Antibody Fv design against a putative pre-16S rRNA nuclease

The target is a putative pre-16S rRNA nuclease from the unclassified Microgenomates group, possibly a single domain of it: MKVLGLDYGRVRIGLAIAEGPLAMPLKTVLYFGDRNKIIQTLRQIVNEEQVERIVVGISEGIMAKESEQLADLLAKELDLPVSRIDETLTTVEAKRRLLEGGAGAMKRGKTIDAAAAAVILQYWLDQDR

The starting Fv, with its heavy chain (HC) and light chain (LC) each numbered sequentially, is: VH: QVKLQQSGAEFVKAGASVKLSCKTSGYTDTVVFFHWVKQSPGQGLEWIGEIFEVSGNTNYNQKFKGKATLTVDKSSSTAYMHLNSLTSEDSAVYYCTSGNDEDFSWGQGTTVTVSS VL: DIELTQSPLSLPVSLGDQASISCTSSQSLENEFGPASLHWYLQKPGQSPKLLIYTVSYRASGVPDRFSGSGSGTDFTLKISRVEAADLGIYFCSQNFNGLTTFGGGTKLEIK

Predicted structure:
Amino acid sequence: MKVLGLDYGRVRIGLAIAEGPLAMPLKTVLYFGDRNKIIQTLRQIVNEEQVERIVVGISEGIMAKESEQLADLLAKELDLPVSRIDETLTTVEAKRRLLEGGAGAMKRGKTIDAAAAAVILQYWLDQDR
Amino acid sequence: QVKLQQSGAEFVKAGASVKLSCKTSGYTDTVVFFHWVKQSPGQGLEWIGEIFEVSGNTNYNQKFKGKATLTVDKSSSTAYMHLNSLTSEDSAVYYCTSGNDEDFSWGQGTTVTVSS
Amino acid sequence: DIELTQSPLSLPVSLGDQASISCTSSQSLENEFGPASLHWYLQKPGQSPKLLIYTVSYRASGVPDRFSGSGSGTDFTLKISRVEAADLGIYFCSQNFNGLTTFGGGTKLEIK
């Protein structure tokens, strides 16, 4: 089963993908405040990668509402199962690994968002299903 | 960066049709959409519509429904705009735009001149 | 349709001046999530438009920090802290809140 993980941001969305037990960073999407661009970009990726499920990280605070709205939009528009993961469950150890594991790639800034998405997806994959 | 190459200038008579093209280069696997924009001499910008490469779905400005038809050839990453029943009001520069996950670029423009 | 009204239509300046351009929307552009889908472009004479600012306040790659965008709801502003000759041209705002893009009428930044 091929699964796509998302880390919501107001400017960028980080993407990760898995076809087995391991999540891998995929890319970052600039959506320019345009939700149709998010939907069409993800539709393209879902088609190209043959994605069967989407996992959305649910943020804390004010961002929680926005990430939930993204999850609802994706469930409605992409006709795929959408799972939600509380991002606080991934926090301390995962952030430490992000800071340690991607120094060269982190200089571009894009891999931070994609790496965060991979942590969210990996947490979901590791849960009892 | 996505780079956009548009087809050359068109000089046509009223009543004719033209088909404009916009070819991408660079990161073609990240191109998701094309927009078309009209700029008449001495005037502002008018959005004509958009087309999504994978689905072929289109969204048009109501003003241009029936005038413009957008298509895309996925294998060449080339977008097309067909303008029918041309009048002098269709004389303009036509831009395509496209973007990827890092950038949003405009083509160089194609001038269409419609003579009576 | 969402109309965008730019003000002023023409803005004469001396080099080194601060410039401010307004874009007002006929209805709120507040998104259900994320910042408003409001963008700014510069078109220099004989060239295609180029993106300056996206989603209200974010500078496009290579855009100097003397350009800044701000605003919310219906009222948006582009500021240039110190105008240079390379900044002359026509500035457009755009929005795509409901998936239908519209442009402002443009503001010509020119020398007094």

Nothing here is measured in a laboratory: every structure is a prediction, and each effect is judged from the computed interface.

The first variant is LC Y54D, at a framework tyrosine that lies against target loop residues V11 and F32. The result is a large predicted loss, and the variant cannot be placed reliably on the target. A short, charged aspartate is probably a poor substitute for a ring beside these hydrophobic side chains.

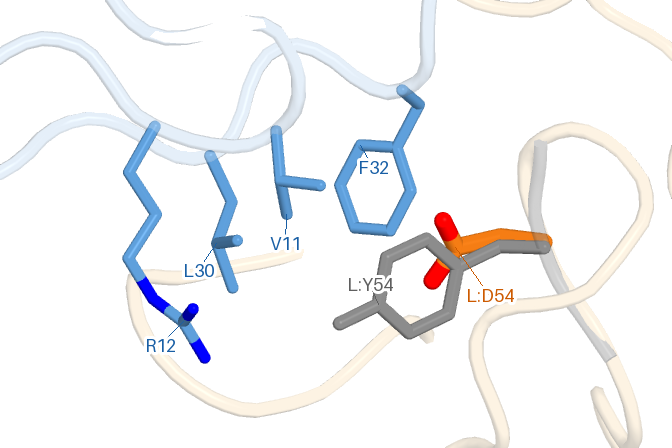
LC Y54D is laid onto the earlier pose near target V11, L30 and F32, with the old side chain gray, the new one orange and target residues blue. In every panel, a dashed line is a polar contact in that particular model; the text counts only contacts that most of the models share.

LC F33N/G34L changes neighbors in CDR-L1. F33 nestles among target Y8, R35, I38, E66, L70 and L73, while the backbone of G34 hydrogen-bonds to Y8. Predicted binding is much weaker, with no dependable pose. Asparagine may be too small and polar for this largely hydrophobic site, and leucine may crowd the loop, but the two effects cannot be separated.

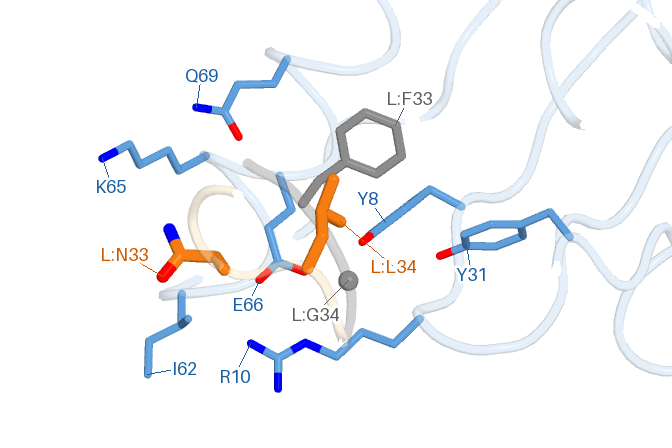
LC F33N/G34L is overlaid on the earlier pose beside target Y8, R10, E66 and Q69.

In LC Y54I/N96K, the tyrosine next to target V11 and F32 is replaced together with a CDR-L3 asparagine that hydrogen-bonds to target D34. The modelled interface deteriorates, and the binding position becomes uncertain. Isoleucine may not reproduce the flat face of the ring, and any attraction between lysine and D34 does not rescue the pair.

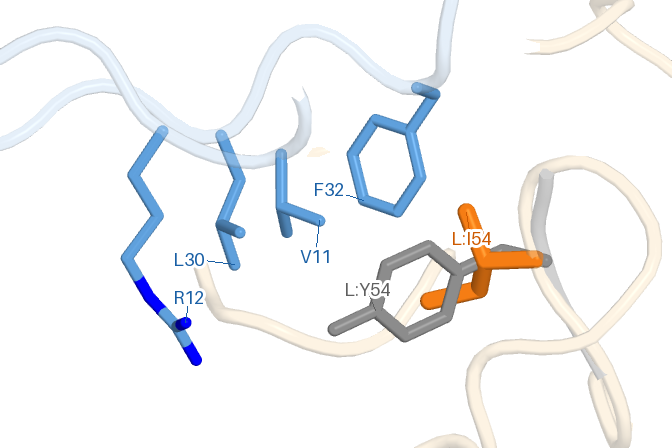
LC Y54I is superimposed on the earlier pose near target V11, L30 and F32.

HC S55Y/D101F alters a CDR-H2 serine with no consistent target contact and a CDR-H3 aspartate that rests on target strand residue T28. This pair is expected to reduce affinity. Its pose is too uncertain to explain why, although either new ring could be too bulky for its position.

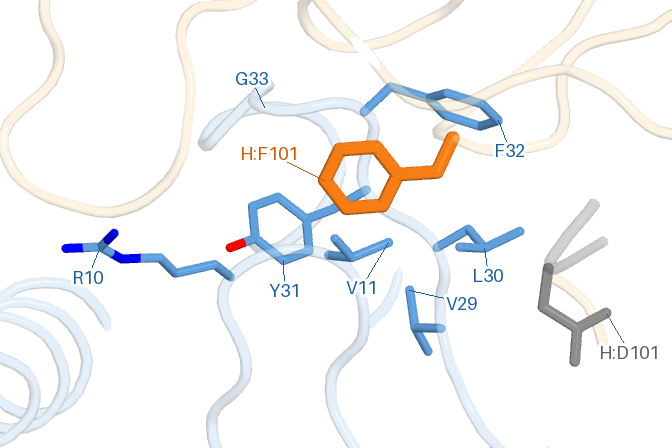
HC D101F is shown on the earlier pose near target V29, L30, Y31 and F32.

HC F33L/LC Y58I replaces a CDR-H1 ring lying along target K37 and a CDR-L2 ring touching target V11. The modelled interaction gets far weaker, leaving no trustworthy pose. Both positions stay hydrophobic, which suggests that size or shape matters for at least one of them.

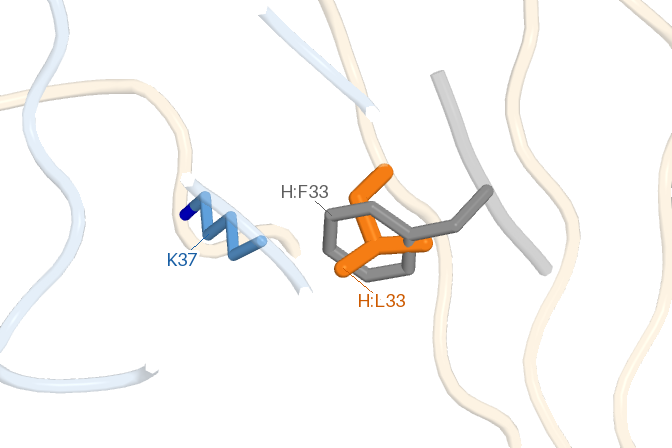
HC F33L is shown with target K37.

Next comes HC D29R/F52Q. D29, in CDR-H1, has no persistent partner, while F52, in CDR-H2, leans on target helix residue Q40. Predicted binding is about the same. The pose shifts: R29 forms a backbone hydrogen bond with target T28, Q52 bonds to target Q44, and HC H35 bonds to target K37. Meanwhile, the bond from LC G34 to target Y8 and the contact of HC D101 with T28 disappear. Gains and losses seem to cancel, and the pair is not kept.

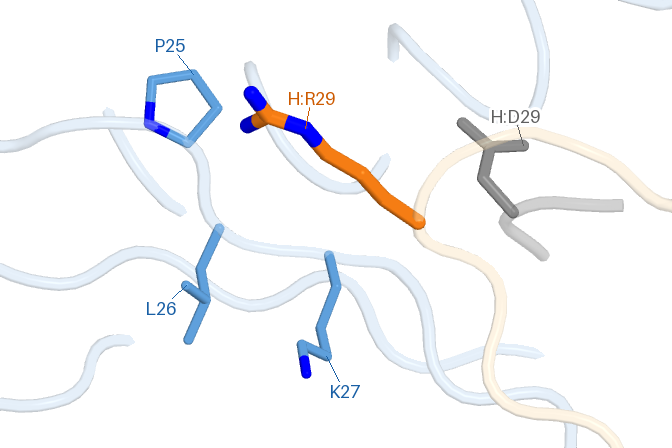
HC D29R is shown near target P25, L26 and K27, with the old binder laid onto the new pose.

HC D29Q/T30Q puts glutamines at two CDR-H1 positions that lack regular contact with the target. The modelled interface is essentially unchanged. Q29 only brushes target K27, and Q30 hydrogen-bonds to target Q44, a bond that may be worth little if water serves equally well. The starting Fv is still the best design so far.

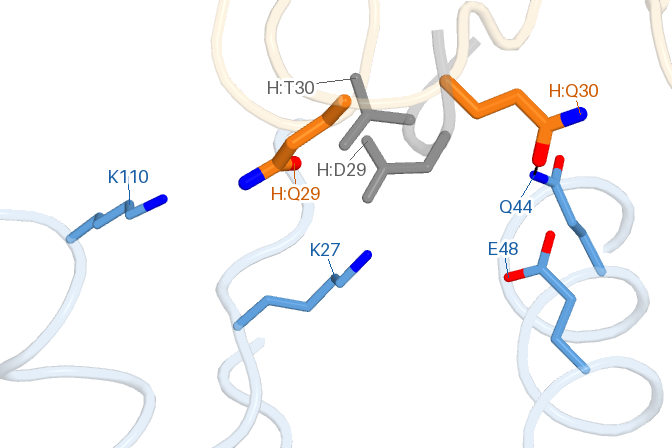
HC D29Q/T30Q is shown with target K27, Q44, E48 and K110.

LC N31Q lengthens a CDR-L1 side chain that hydrogen-bonds to the backbone of target G33. It brings a large predicted gain and is carried forward. Q31 keeps the same bond, while new contacts appear on the other chain: HC D29 and D101 form salt bridges with target K27, and the backbone of HC N100 bonds to target K37. The extra methylene may let the Fv settle more favorably without giving up G33, since the local bond alone does not explain the gain.

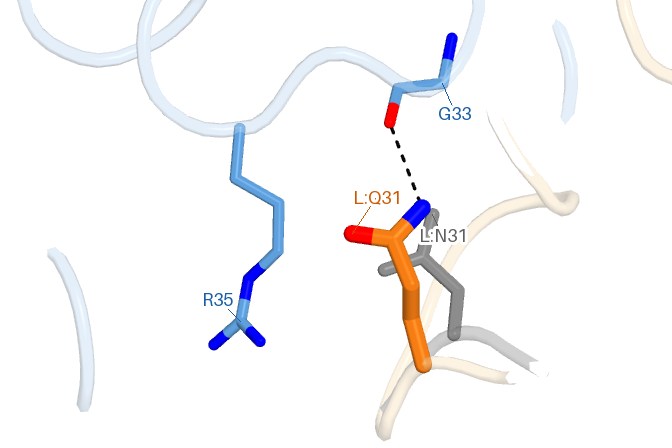
LC N31Q is shown with target G33 and R35.

On that background, HC V31Y/G99Q changes a CDR-H1 valine that just grazes target Q44 and a CDR-H3 glycine with no lasting contact. The modelled interface improves, making this the best design so far. Y31 spreads across target K27 and helix residues T41, Q44 and I45, and hydrogen-bonds to E48. Q99 meets target F32. Elsewhere, HC E102 gains a salt bridge with target K110, while HC D101 loses contact with target V29 and L30. Both larger side chains plausibly fill unused space, though neither can be credited alone.

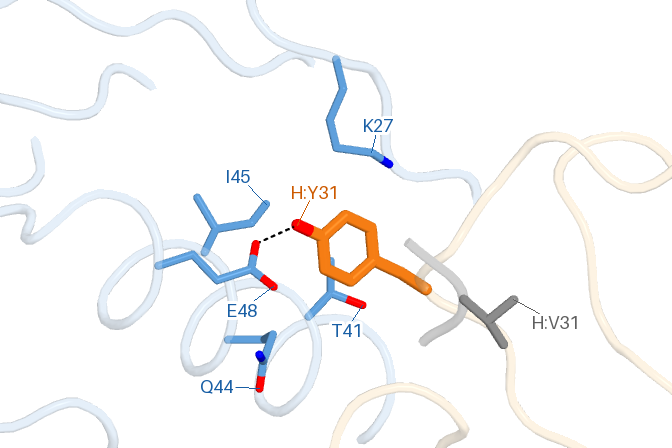
HC V31Y is shown with target K27, T41, Q44, I45 and E48.

HC Y31F/D103H removes the hydroxyl that bonds to target E48 and replaces a CDR-H3 aspartate at the fringe of target F32. No clear change in affinity is predicted, and the pair is set aside. F31 retains T41, Q44 and I45 but loses K27 and E48, H103 stays marginal, and the salt bridge from HC E102 to K110 is lost. The ring therefore seems to matter more than its hydroxyl.

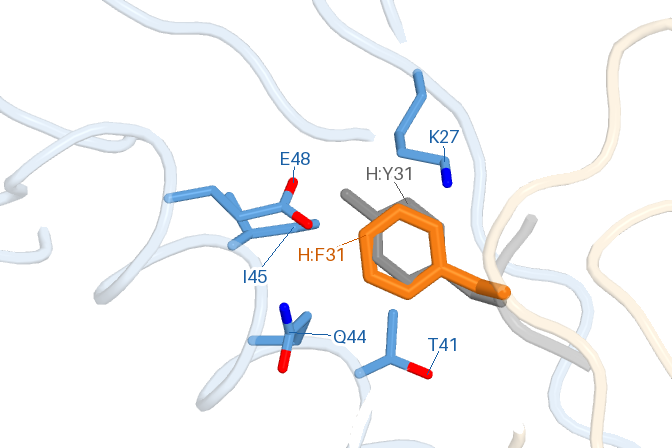
HC Y31F is shown with target K27, T41, Q44, I45 and E48.

LC N96E replaces an asparagine that, in the best design so far, only skims target D34. The modelled interaction holds level, so N96 stays. E96 lies against D34 despite their like charges, HC D101 gains a salt bridge with target K110, and HC N57 loses its bond to target Q40. These shifts may offset each other, or the position may simply be permissive.

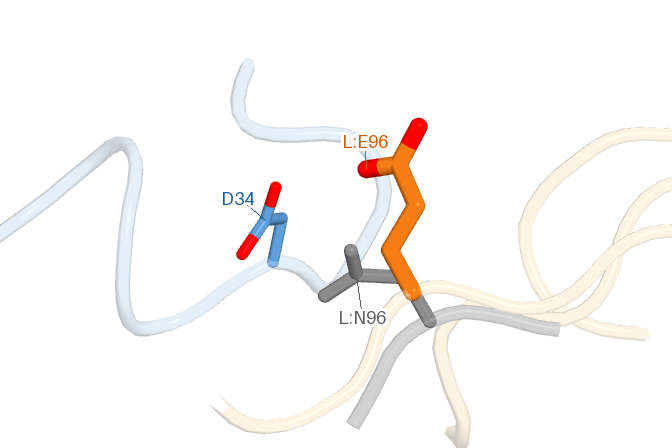
LC N96E is shown with target D34.

HC F33L/LC G34E changes the ring that now spans target K37 and Q40, and the glycine whose backbone bonds to target Y8 and E66. Predicted binding is weaker. The pose moves, with L33 touching N36 and K37, and E34 forming a salt bridge with K65 and a backbone bond to Q69. LC Q31 loses its hold on target G33 and R35, and HC E102 parts from K110. The new salt bridge apparently cannot repay the disruption. Each position has now been changed in two unfavorable pairs, but neither has been tested alone.

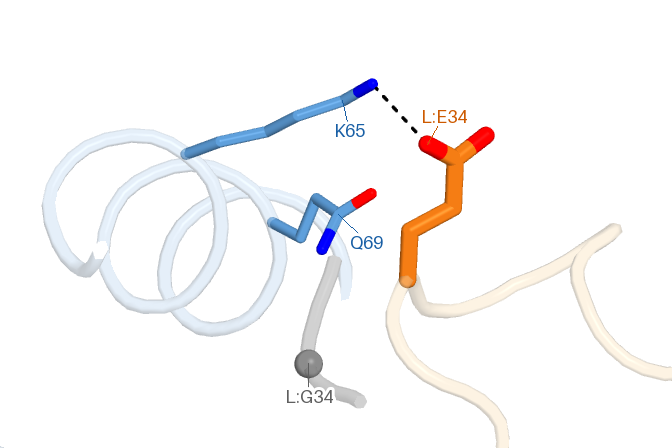
LC G34E is shown with target K65 and Q69, with the old binder laid onto the new pose.

HC F104V/LC Y54F trims a CDR-H3 residue and a framework residue that both press on target F32. The prediction shows little difference, and neither mutation is retained. V104 still reaches F32, and F54 contacts V11, L30 and F32. Set beside the aspartate and isoleucine variants, this suggests that LC 54 needs its ring but can spare the hydroxyl.

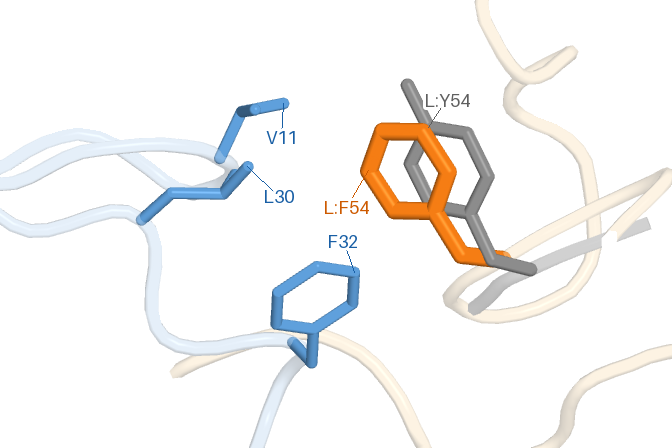
LC Y54F is shown with target V11, L30 and F32.

HC S55N enlarges a serine that makes only glancing contact with target Q44. Expected affinity stays much as it was, and the serine remains. N55 hydrogen-bonds to Q44 and LC N96 to target D34, but HC N57 lets go of target Q40, so the likely effect is an exchange of comparable polar contacts.

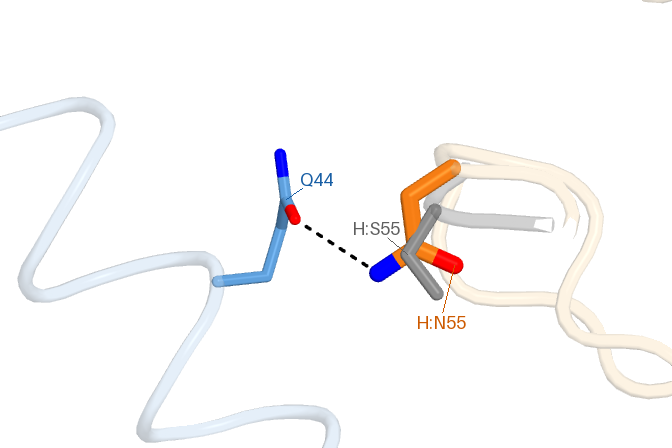
HC S55N is shown with target Q44.

The best design overall combines LC N31Q with HC V31Y/G99Q. Its predicted binding is much stronger than that of the starting Fv, and its interface is modelled with confidence.

Its sequence is: VH: QVKLQQSGAEFVKAGASVKLSCKTSGYTDTYVFFHWVKQSPGQGLEWIGEIFEVSGNTNYNQKFKGKATLTVDKSSSTAYMHLNSLTSEDSAVYYCTSQNDEDFSWGQGTTVTVSS VL: DIELTQSPLSLPVSLGDQASISCTSSQSLEQEFGPASLHWYLQKPGQSPKLLIYTVSYRASGVPDRFSGSGSGTDFTLKISRVEAADLGIYFCSQNFNGLTTFGGGTKLEIK

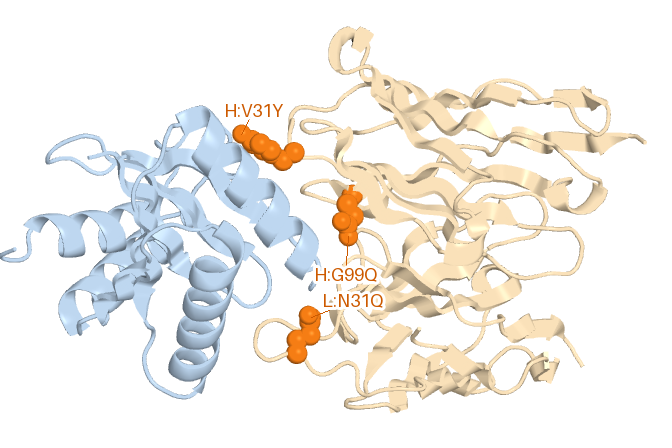
The final complex has the target in pale blue and the binder in pale orange, with side chains that differ from the start as orange spheres.

For this target, the predictions favor close coverage of the loop around F32 and of the neighboring helices. Target F32 is surrounded by LC H39, Y54 and T55 and by HC Q99 and F104, with an aromatic ring preferred at LC 54 and valine apparently tolerated at HC 104. In CDR-L1, glutamine at LC 31, bonded to the target G33 backbone, is the best-supported single choice. Phenylalanine at LC 33 fills the site formed by Y8, I38, L70 and L73, and glycine is the safest residue at LC 34. On the heavy chain, the predictions favor a ring at HC 31 over target T41, Q44 and I45, paired with glutamine at HC 99. Acidic HC D29 and E102 complement target K27 and K110, though neither salt bridge appears essential.

The predictions argue against aspartate at LC 54 and, on evidence from paired mutations, against removing the rings at LC 33, LC 58 and HC 33 or adding rings at both HC 55 and HC 101. Extra hydrogen bonds to Q44 from HC 30, 52 or 55 bring no clear predicted benefit, and a new salt bridge is a poor trade in the model when it comes with the loss of the CDR-L1 hold on target G33.